Client: The target is a surface-adhesin E family protein from an unclassified Sphingopyxis.

Target sequence: MNIIGALSASILLAAAGTASEGWRFVDTGSSNDGIVSAYYVDSYSVVRNGDTVRFRTTTIFNRTTADRDWDRSITTREGSCAAKASAILTNDYYNHGKLLEHNTDPGEVRTHSEGSMMHGAMSMVCGDEAYAGPVVADPVASANAEFAKLGG

Starting minibinder: MKRYRLSSEEPLSDEQVEQVKSFFKARSIDYDAFKFKGGYYDFYIEADNSEVFVDNENELKKILGDNYYIEPLR

Modelled complex:
């Protein structure tokens, strides 16, 4: 087997498993009712043109509630790396992997304060800080592992 | 009923958190508060419409300052 074939097979396996997605853990949140959430950014989704950046995030919850019938959202954002500001362009809402709604109503541009989760996420996608961890193949499985640590 | 997320862009004190909770309770609005590292919060809210946030913007700004935002959700 030549060198190209071996590297191609290894690269193809990684690309085939996560070809369009490079989810990286950002942070977790919790409520008093034992509901926990985990946030990820897709490092493979990042498209930068000058100061403008477009990227995806996902928020995963350990369960639904009476008032929230989805356990995951995938959000596309666009913003300014210098300002650390972004707006939501789209939201996809899921429950147990089933798409419930694709929403394309754009949000307002919001400047993210230093220390906030979104400021941290933007610092990573803008290249100002290293990602907090490696690409995870399955962000739902990764989120469930985080939930187990939190007792969720 | 409609759903929203109020996200703080600064850490909230315990007093601010209780004031936000009281704001929703006084209006019979259901909410769930999520606390993140550093004292940042997301409030998941169910209300009839977004008018509660517009009509009471001055009161919310007294509690939270200018560094928060509200987004509609599913």
């Amino acid at each position: 087997m030549n060198i190209i074939g071996a590297l191609s097979a290894s690269i193809l396996l990684a690309a085939a498993g996560t070809a369009s997605e490079g989810w990286r853990f950002v942070d977790t949140g919790s409520s008093n009712d034992g509901i926990v959430s985990a946030y990820y950014v897709d490092s493979y989704s990042v498209v930068r043109n000058g100061d403008t950046v477009r990227f995806r995030t996902t928020t995963i919850f350990n369960r639904t509630t009476a008032d929230r019938d989805w356990d995951r959202s995938i959000t596309t954002r666009e913003g300014s790396c210098a300002a650390k500001a972004s707006a939501i362009l789209t939201n996809d809402y899921y429950n147990h992997g089933k798409l419930l709604e694709h929403n394309t109503d754009p949000g307002e541009v919001r400047t993210h304060s230093e220390g906030s989760m979104m400021h941290g996420a933007m610092s990573m996608v803008c290249g100002d800080e290293a990602y907090a961890g490696p690409v995870v193949a399955d962000p739902v499985a990764s989120a469930n592992a985080e939930f187990a640590k939190l007792g969720g | 009923m409609k759903r929203y997320r109020l996200s703080s862009e600064e850490p909230l004190s315990d007093e601010q958190v209780e004031q936000v909770k009281s704001f929703f309770k006084a209006r019979s609005i259901d909410y769930d508060a999520f606390k993140f590292k550093g004292g940042y919060y997301d409030f998941y809210i169910e209300a009839d419409n977004s008018e509660v946030f517009v009509d009471n913007e001055n009161e919310l700004k007294k509690i939270l300052g200018d560094n928060y935002y509200i987004e509609p959700l599913r």

Consultant: Every structure and outcome here is a model's prediction, untested by experiment.

Client: The first step changes the binder's phenylalanine 36 to tyrosine. What happens?

Consultant: Phe36, in strand 2, lies against the target's Thr28, Gly29 and Tyr39. Predicted affinity is essentially unchanged. Tyrosine keeps the first two contacts, and its hydroxyl seems to add little. The starting design remains the incumbent.

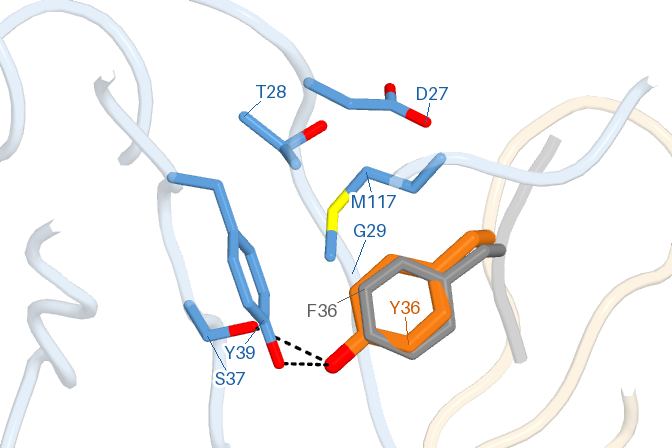
Phenylalanine 36 to tyrosine near the target's Thr28, Gly29 and Tyr39, with the old side chain gray, the new one orange and target residues blue. The close-ups each come from a single predicted structure, whose polar contacts are dashed; some don't hold up in repeat predictions, and the text doesn't count them.

Client: And tyrosine 40 to glycine?

Consultant: Tyr40, in strand 3, hydrogen-bonds to the backbone of the target's Glu114 and rests on Gly115 and Ser116. The modelled interaction gets far weaker, with no reliable placement of the binder. Glycine removes the ring and may also loosen the strand.

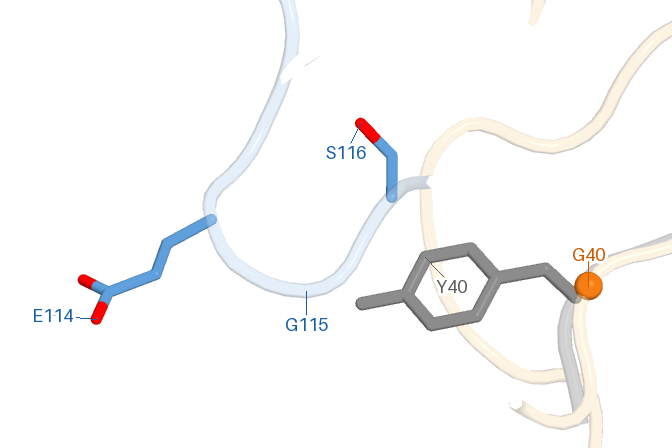
Tyrosine 40 to glycine beside the target's Glu114, Gly115 and Ser116.

Client: What about arginine 3 to proline with phenylalanine 34 to lysine?

Consultant: Arg3 hydrogen-bonds to the target's Asp67 backbone, while Phe34 covers its Ser30, Ser31, Ile35, Val36 and Phe61. This is a much poorer predicted binder, without a dependable pose. Proline could disrupt strand 1, and lysine brings charge to a partly hydrophobic patch; either might be responsible.

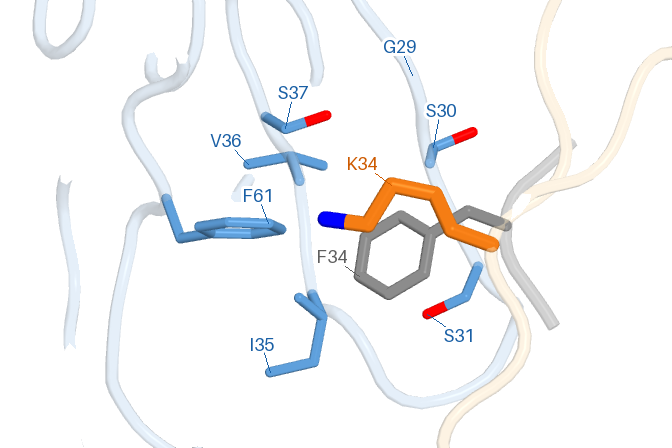
Phenylalanine 34 to lysine near the target's Ser30, Ile35 and Phe61.

Client: Aspartate 32 to threonine with lysine 37 to serine?

Consultant: Asp32 sits near the target's similarly charged Asp33, and Lys37 only grazes its Asp27. Predicted affinity rises sharply, making this the incumbent. Thr32 brushes the target's Ser31 and Asp33, while Ser37 hydrogen-bonds to Asp27 through backbone and side chain. Relieved repulsion and the new bonds could both contribute.

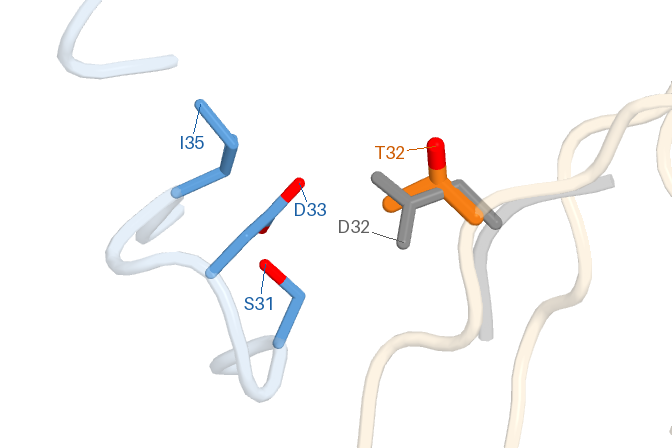
Aspartate 32 to threonine near the target's Ser31, Asp33 and Ile35.

Client: Next, tyrosine 44 to aspartate with tyrosine 69 to glutamine.

Consultant: Tyr44 nestles against the target's Phe61 and Trp70, and Tyr69 against its Arg110. The pair is computed to be strongly unfavorable. Gln69 keeps its neighbor and adds a hydrogen bond, but Asp44 makes no lasting contact, and the binder's Arg3 leaves the target's Asp67. Lost aromatic packing is a plausible cause.

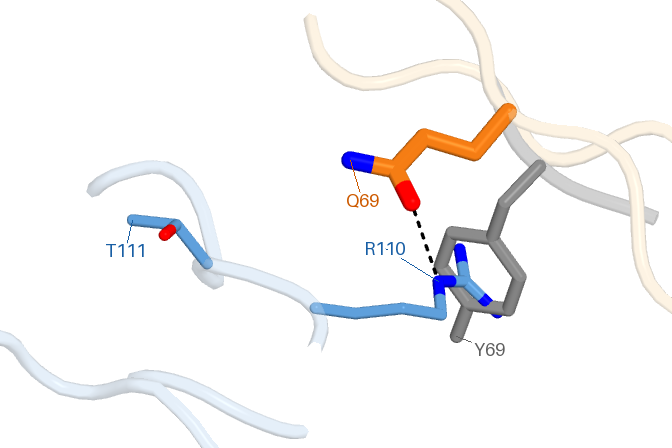
Tyrosine 69 to glutamine beside the target's Arg110 and Thr111.

Client: Tyrosine 40 to methionine with arginine 74 to lysine?

Consultant: Tyr40 holds the target's Glu114 loop. Arg74 forms salt bridges with the target's Asp69 and Glu101 and lies along Trp70, Tyr93 and Leu100. Predicted affinity falls steeply, and the binder's position becomes uncertain. Lysine keeps the charge but lacks arginine's flat, branched tip, and methionine has no ring, so either loss may matter.

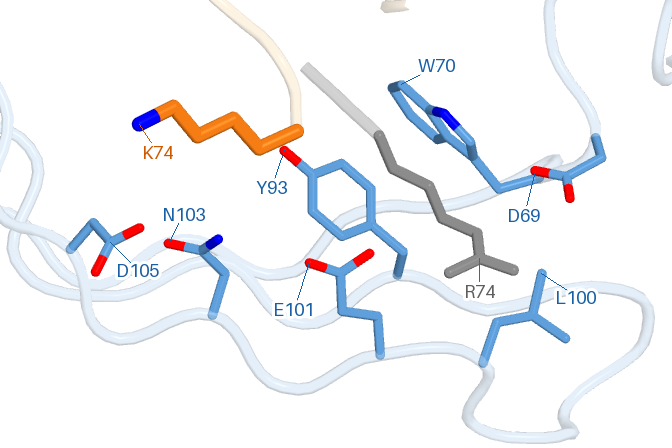
Arginine 74 to lysine, overlaid on the earlier design's pose, near the target's Asp69, Trp70, Tyr93 and Glu101.

Client: How does lysine 35 to histidine fare?

Consultant: Lys35 pairs backbone to backbone with the target's Ser30. The modelled interaction holds steady, and the incumbent stays. Histidine makes the same bond, which presumably depends little on the side chain.

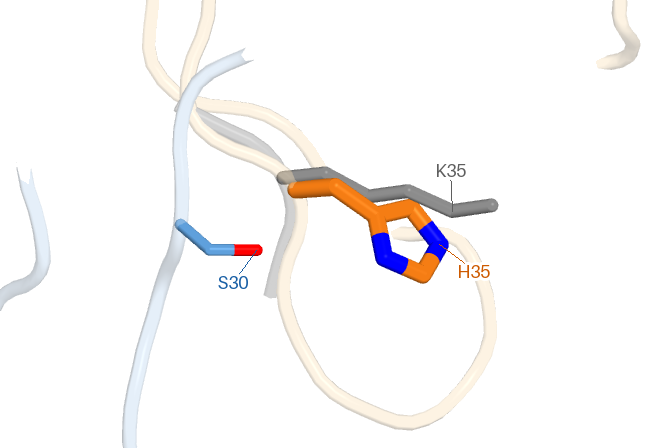
Lysine 35 to histidine beside the target's Ser30.

Client: Phenylalanine 34 to isoleucine?

Consultant: Phe34 occupies the patch around the target's Ile35 and Phe61. The modelled interaction gets much stronger, and Ile34 joins Thr32 and Ser37 in the incumbent. It fits against the target's Gly29, Ser30, Ile35 and Phe61, while the binder's Arg3 gains a salt bridge to the target's Asp69 and shifts its backbone bond to Ala66. A compact, branched hydrophobe suits a strand and may let the surfaces settle together.

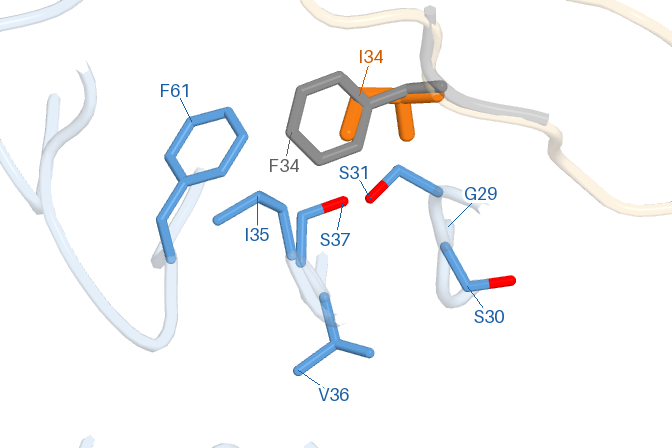
Phenylalanine 34 to isoleucine among the target's Gly29, Ser30, Ile35 and Phe61.

Client: Aspartate 30 to alanine with glutamate 46 to lysine?

Consultant: Asp30 touches the target's Ala66, and Glu46 its Asp67. The result is a poorer predicted binder. Both contacts survive and Ala30 also reaches Asp67, but the binder's Arg3 loses its bond to Ala66. That loss may contribute; adding positive charge near this acidic loop brings no evident reward.

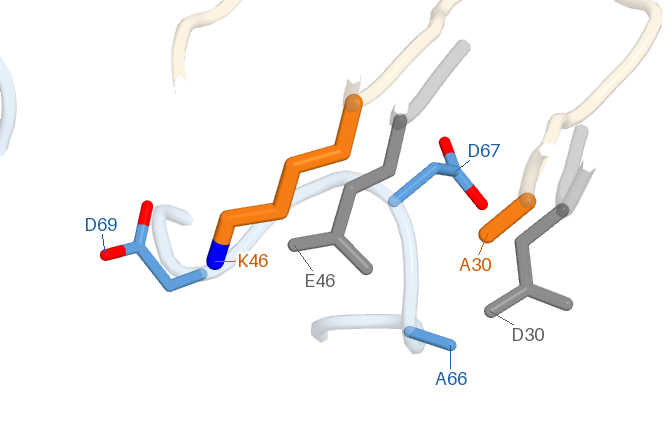
Glutamate 46 to lysine and aspartate 30 to alanine near the target's Ala66, Asp67 and Asp69.

Client: Arginine 3 to glutamine with glutamate 9 to glutamine?

Consultant: Arg3 grips the target's Ala66, Asp67 and Asp69, and Glu9 hydrogen-bonds to its Ser113. Predicted affinity falls a long way, leaving no trustworthy pose. Both edits remove a charge, and this step cannot separate their effects.

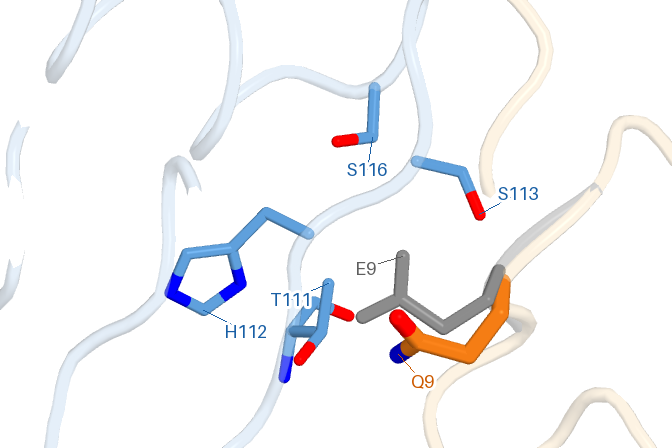
Glutamate 9 to glutamine, overlaid on the earlier design's pose, near the target's His112 and Ser113.

Client: Isoleucine 34 to tryptophan with tyrosine 40 to threonine?

Consultant: Ile34 fills the patch by the target's Phe61, and Tyr40 covers its Gly115 and Ser116. Together the edits are computed to be highly unfavorable, and no clear binding arrangement emerges. Tryptophan may be too bulky for its site, and threonine too small for the other.

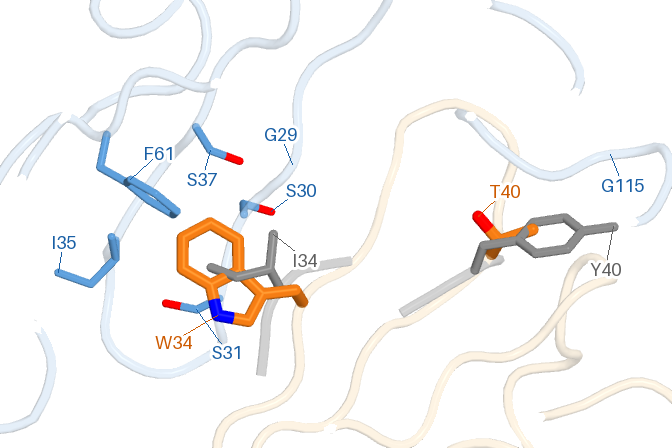
Isoleucine 34 to tryptophan and tyrosine 40 to threonine, with the target's Ile35, Phe61 and Gly115.

Client: Arginine 3 to glutamine, now with isoleucine 45 to alanine?

Consultant: Arg3 has its salt bridge to the target's Asp69, while Ile45 scarcely meets Asp67. Predicted affinity stays level, so neither edit is kept. Ala45 remains peripheral, and Gln3 hydrogen-bonds to the target's Asp69 and Trp70, perhaps compensating for the salt bridge.

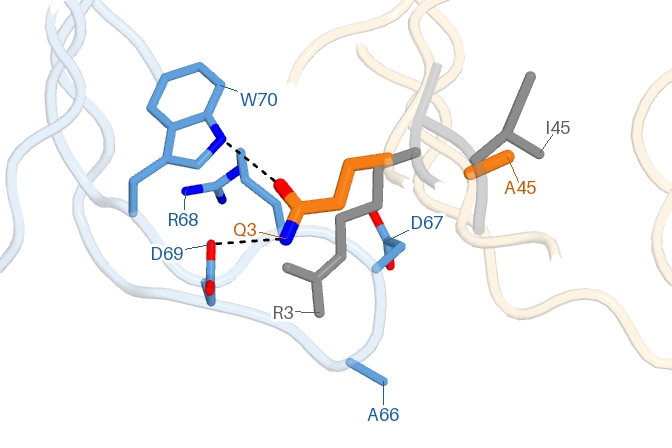
Arginine 3 to glutamine and isoleucine 45 to alanine near the target's Asp67, Asp69 and Trp70.

Client: Tyrosine 31 to serine with tyrosine 40 to phenylalanine?

Consultant: Tyr31 only skims the target's Asp67, and Tyr40 bonds to its Glu114 backbone. The pair is computed to be neutral and is set aside. Ser31 stays marginal. Phe40 gives up the bond but still covers the target's Gly115 and Ser116, suggesting that the ring matters most.

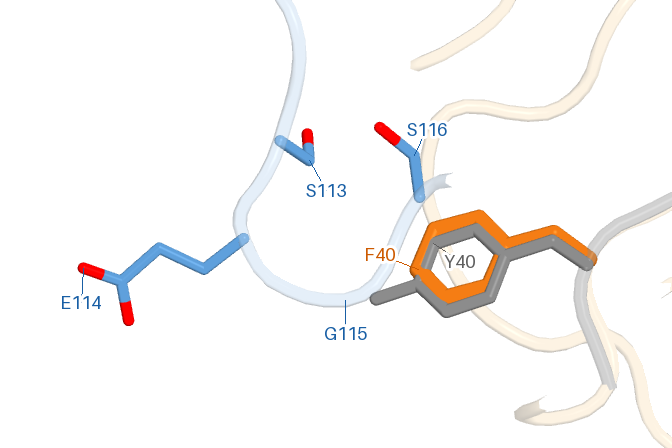
Tyrosine 40 to phenylalanine beside the target's Glu114, Gly115 and Ser116.

Client: And arginine 3 to glutamine alone?

Consultant: Arg3 again starts against the target's Ala66, Asp67 and Asp69. The modelled interaction gets far weaker, and the binder finds no convincing position. Losing the salt bridge seems costly here, yet the same edit was tolerated alongside Ala45. The contacts don't explain that difference.

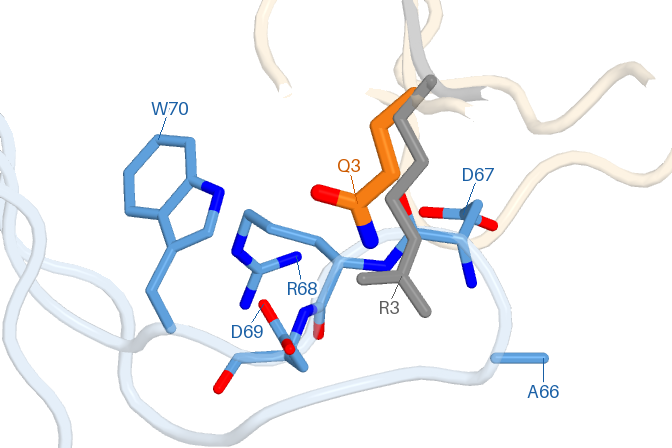
Arginine 3 to glutamine, overlaid on the earlier design's pose, near the target's Ala66, Asp67 and Asp69.

Client: Tyrosine 69 to isoleucine with leucine 73 to tyrosine?

Consultant: Tyr69 leans on the target's Arg110, and Leu73 lightly touches its Trp70 and Tyr93. Predicted affinity falls. Ile69 still meets Arg110, and Tyr73 spreads across the target's Trp70, Ile88, Asn91 and Tyr93, but the binder's Glu9 loses hydrogen bonds to the target's Ser113. Extra packing in one place may cost fit in another.

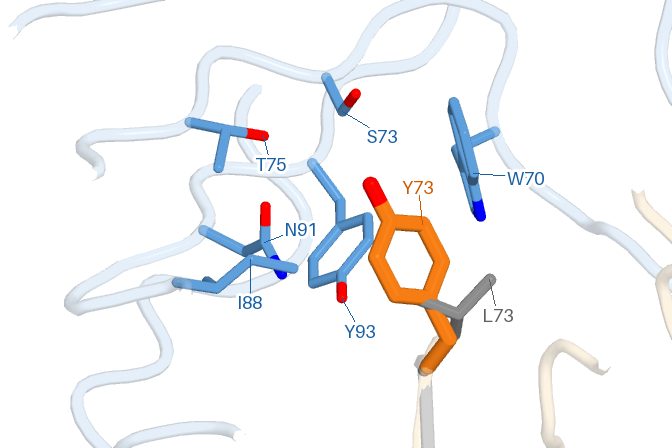
Leucine 73 to tyrosine among the target's Trp70, Ile88, Asn91 and Tyr93.

Client: Tyrosine 31 to aspartate with tyrosine 69 to isoleucine?

Consultant: Tyr31 is at the edge of the target's Asp67, and Tyr69 against its Arg110. This is a far poorer predicted binder. The pose moves: Ile69 keeps its contact, Asp31 has no stable partner, and the binder's Arg3 loses its bond to the target's Ala66. Repulsion from the acidic loop could contribute, as could losing the ring at 69.

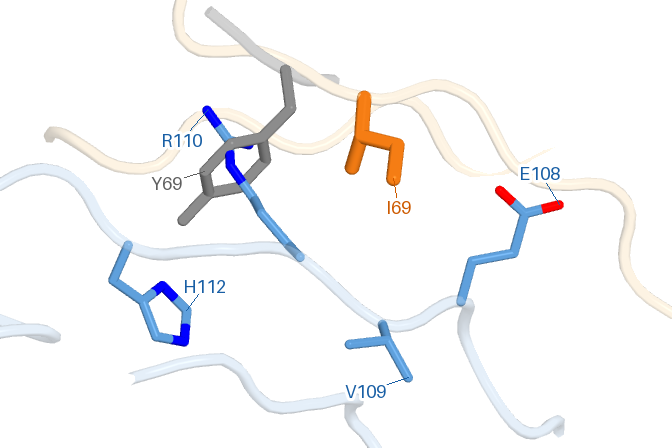
Tyrosine 69 to isoleucine near the target's Arg110 and His112.

Client: Glutamate 9 to leucine with tyrosine 44 to glutamine?

Consultant: Glu9 bonds to the target's Ser113, and Tyr44 sits against its Phe61, Arg68 and Trp70. Predicted affinity falls heavily, with no well-defined complex. Leucine's side chain cannot hydrogen-bond and glutamine offers no ring, so both are suspects.

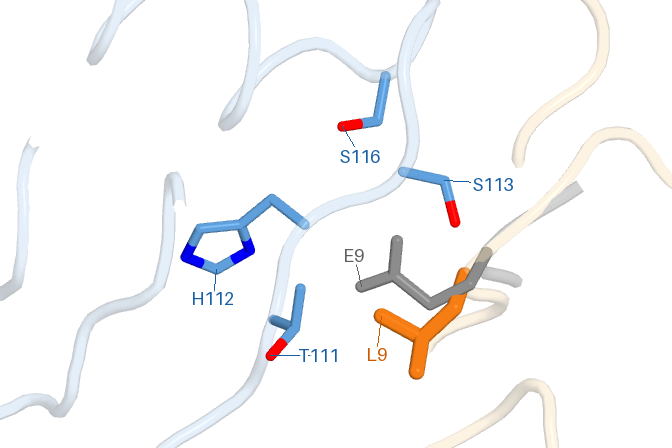
Glutamate 9 to leucine near the target's His112, Ser113 and Ser116.

Client: What about tyrosine 40 to phenylalanine by itself?

Consultant: Tyr40 bonds to the target's Glu114 and lies over Gly115 and Ser116. The modelled interaction is about the same, and the incumbent stands. Phe40 keeps the packing without the bond, so the hydroxyl appears dispensable.

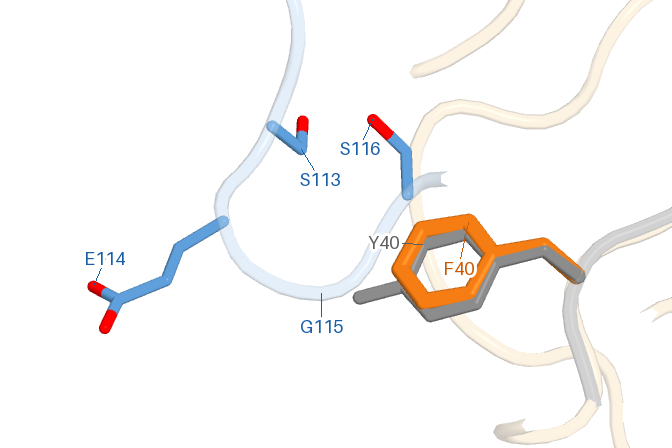
Tyrosine 40 to phenylalanine near the target's Ser113, Glu114, Gly115 and Ser116.

Client: Which design is best overall?

Consultant: The incumbent carrying aspartate 32 to threonine, phenylalanine 34 to isoleucine and lysine 37 to serine. It is a far better predicted binder than the start, with a confidently modelled interface.

Final sequence: MKRYRLSSEEPLSDEQVEQVKSFFKARSIDYTAIKFSGGYYDFYIEADNSEVFVDNENELKKILGDNYYIEPLR

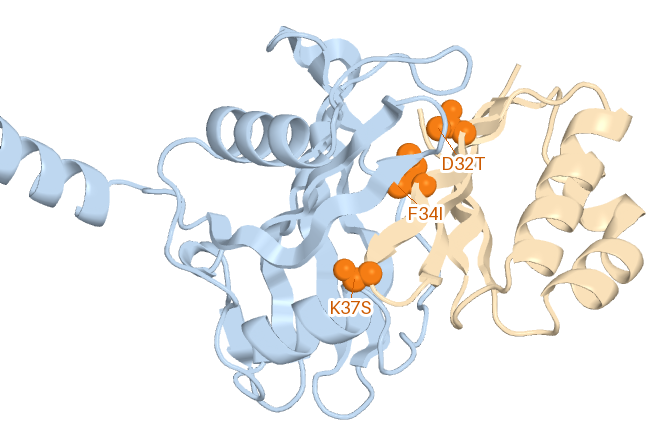
The final complex, with the target pale blue, the binder pale orange and side chains that differ from the start as orange spheres.

Client: So what does this target want from a binder?

Consultant: The predictions favor a binder strand running along the target's Asp27 to Ser30, with a compact hydrophobe at binder position 34, backbone pairing at 35 and a ring at 36. Small hydroxyl-bearing residues at 32 and 37 are favored as a pair. Position 40 needs an aromatic ring over the target's Gly115 and Ser116.

They also favor keeping the binder's Arg3 by the target's acidic Asp67 and Asp69. Its Glu9, Tyr44, Tyr69 and Arg74 look worth preserving for their polar bonds and packing, though each was changed only alongside another edit. Avoid stripping the ring from 40, and be wary of charge or great bulk at 34, proline at 3, and aspartate at 31, 32 or 44.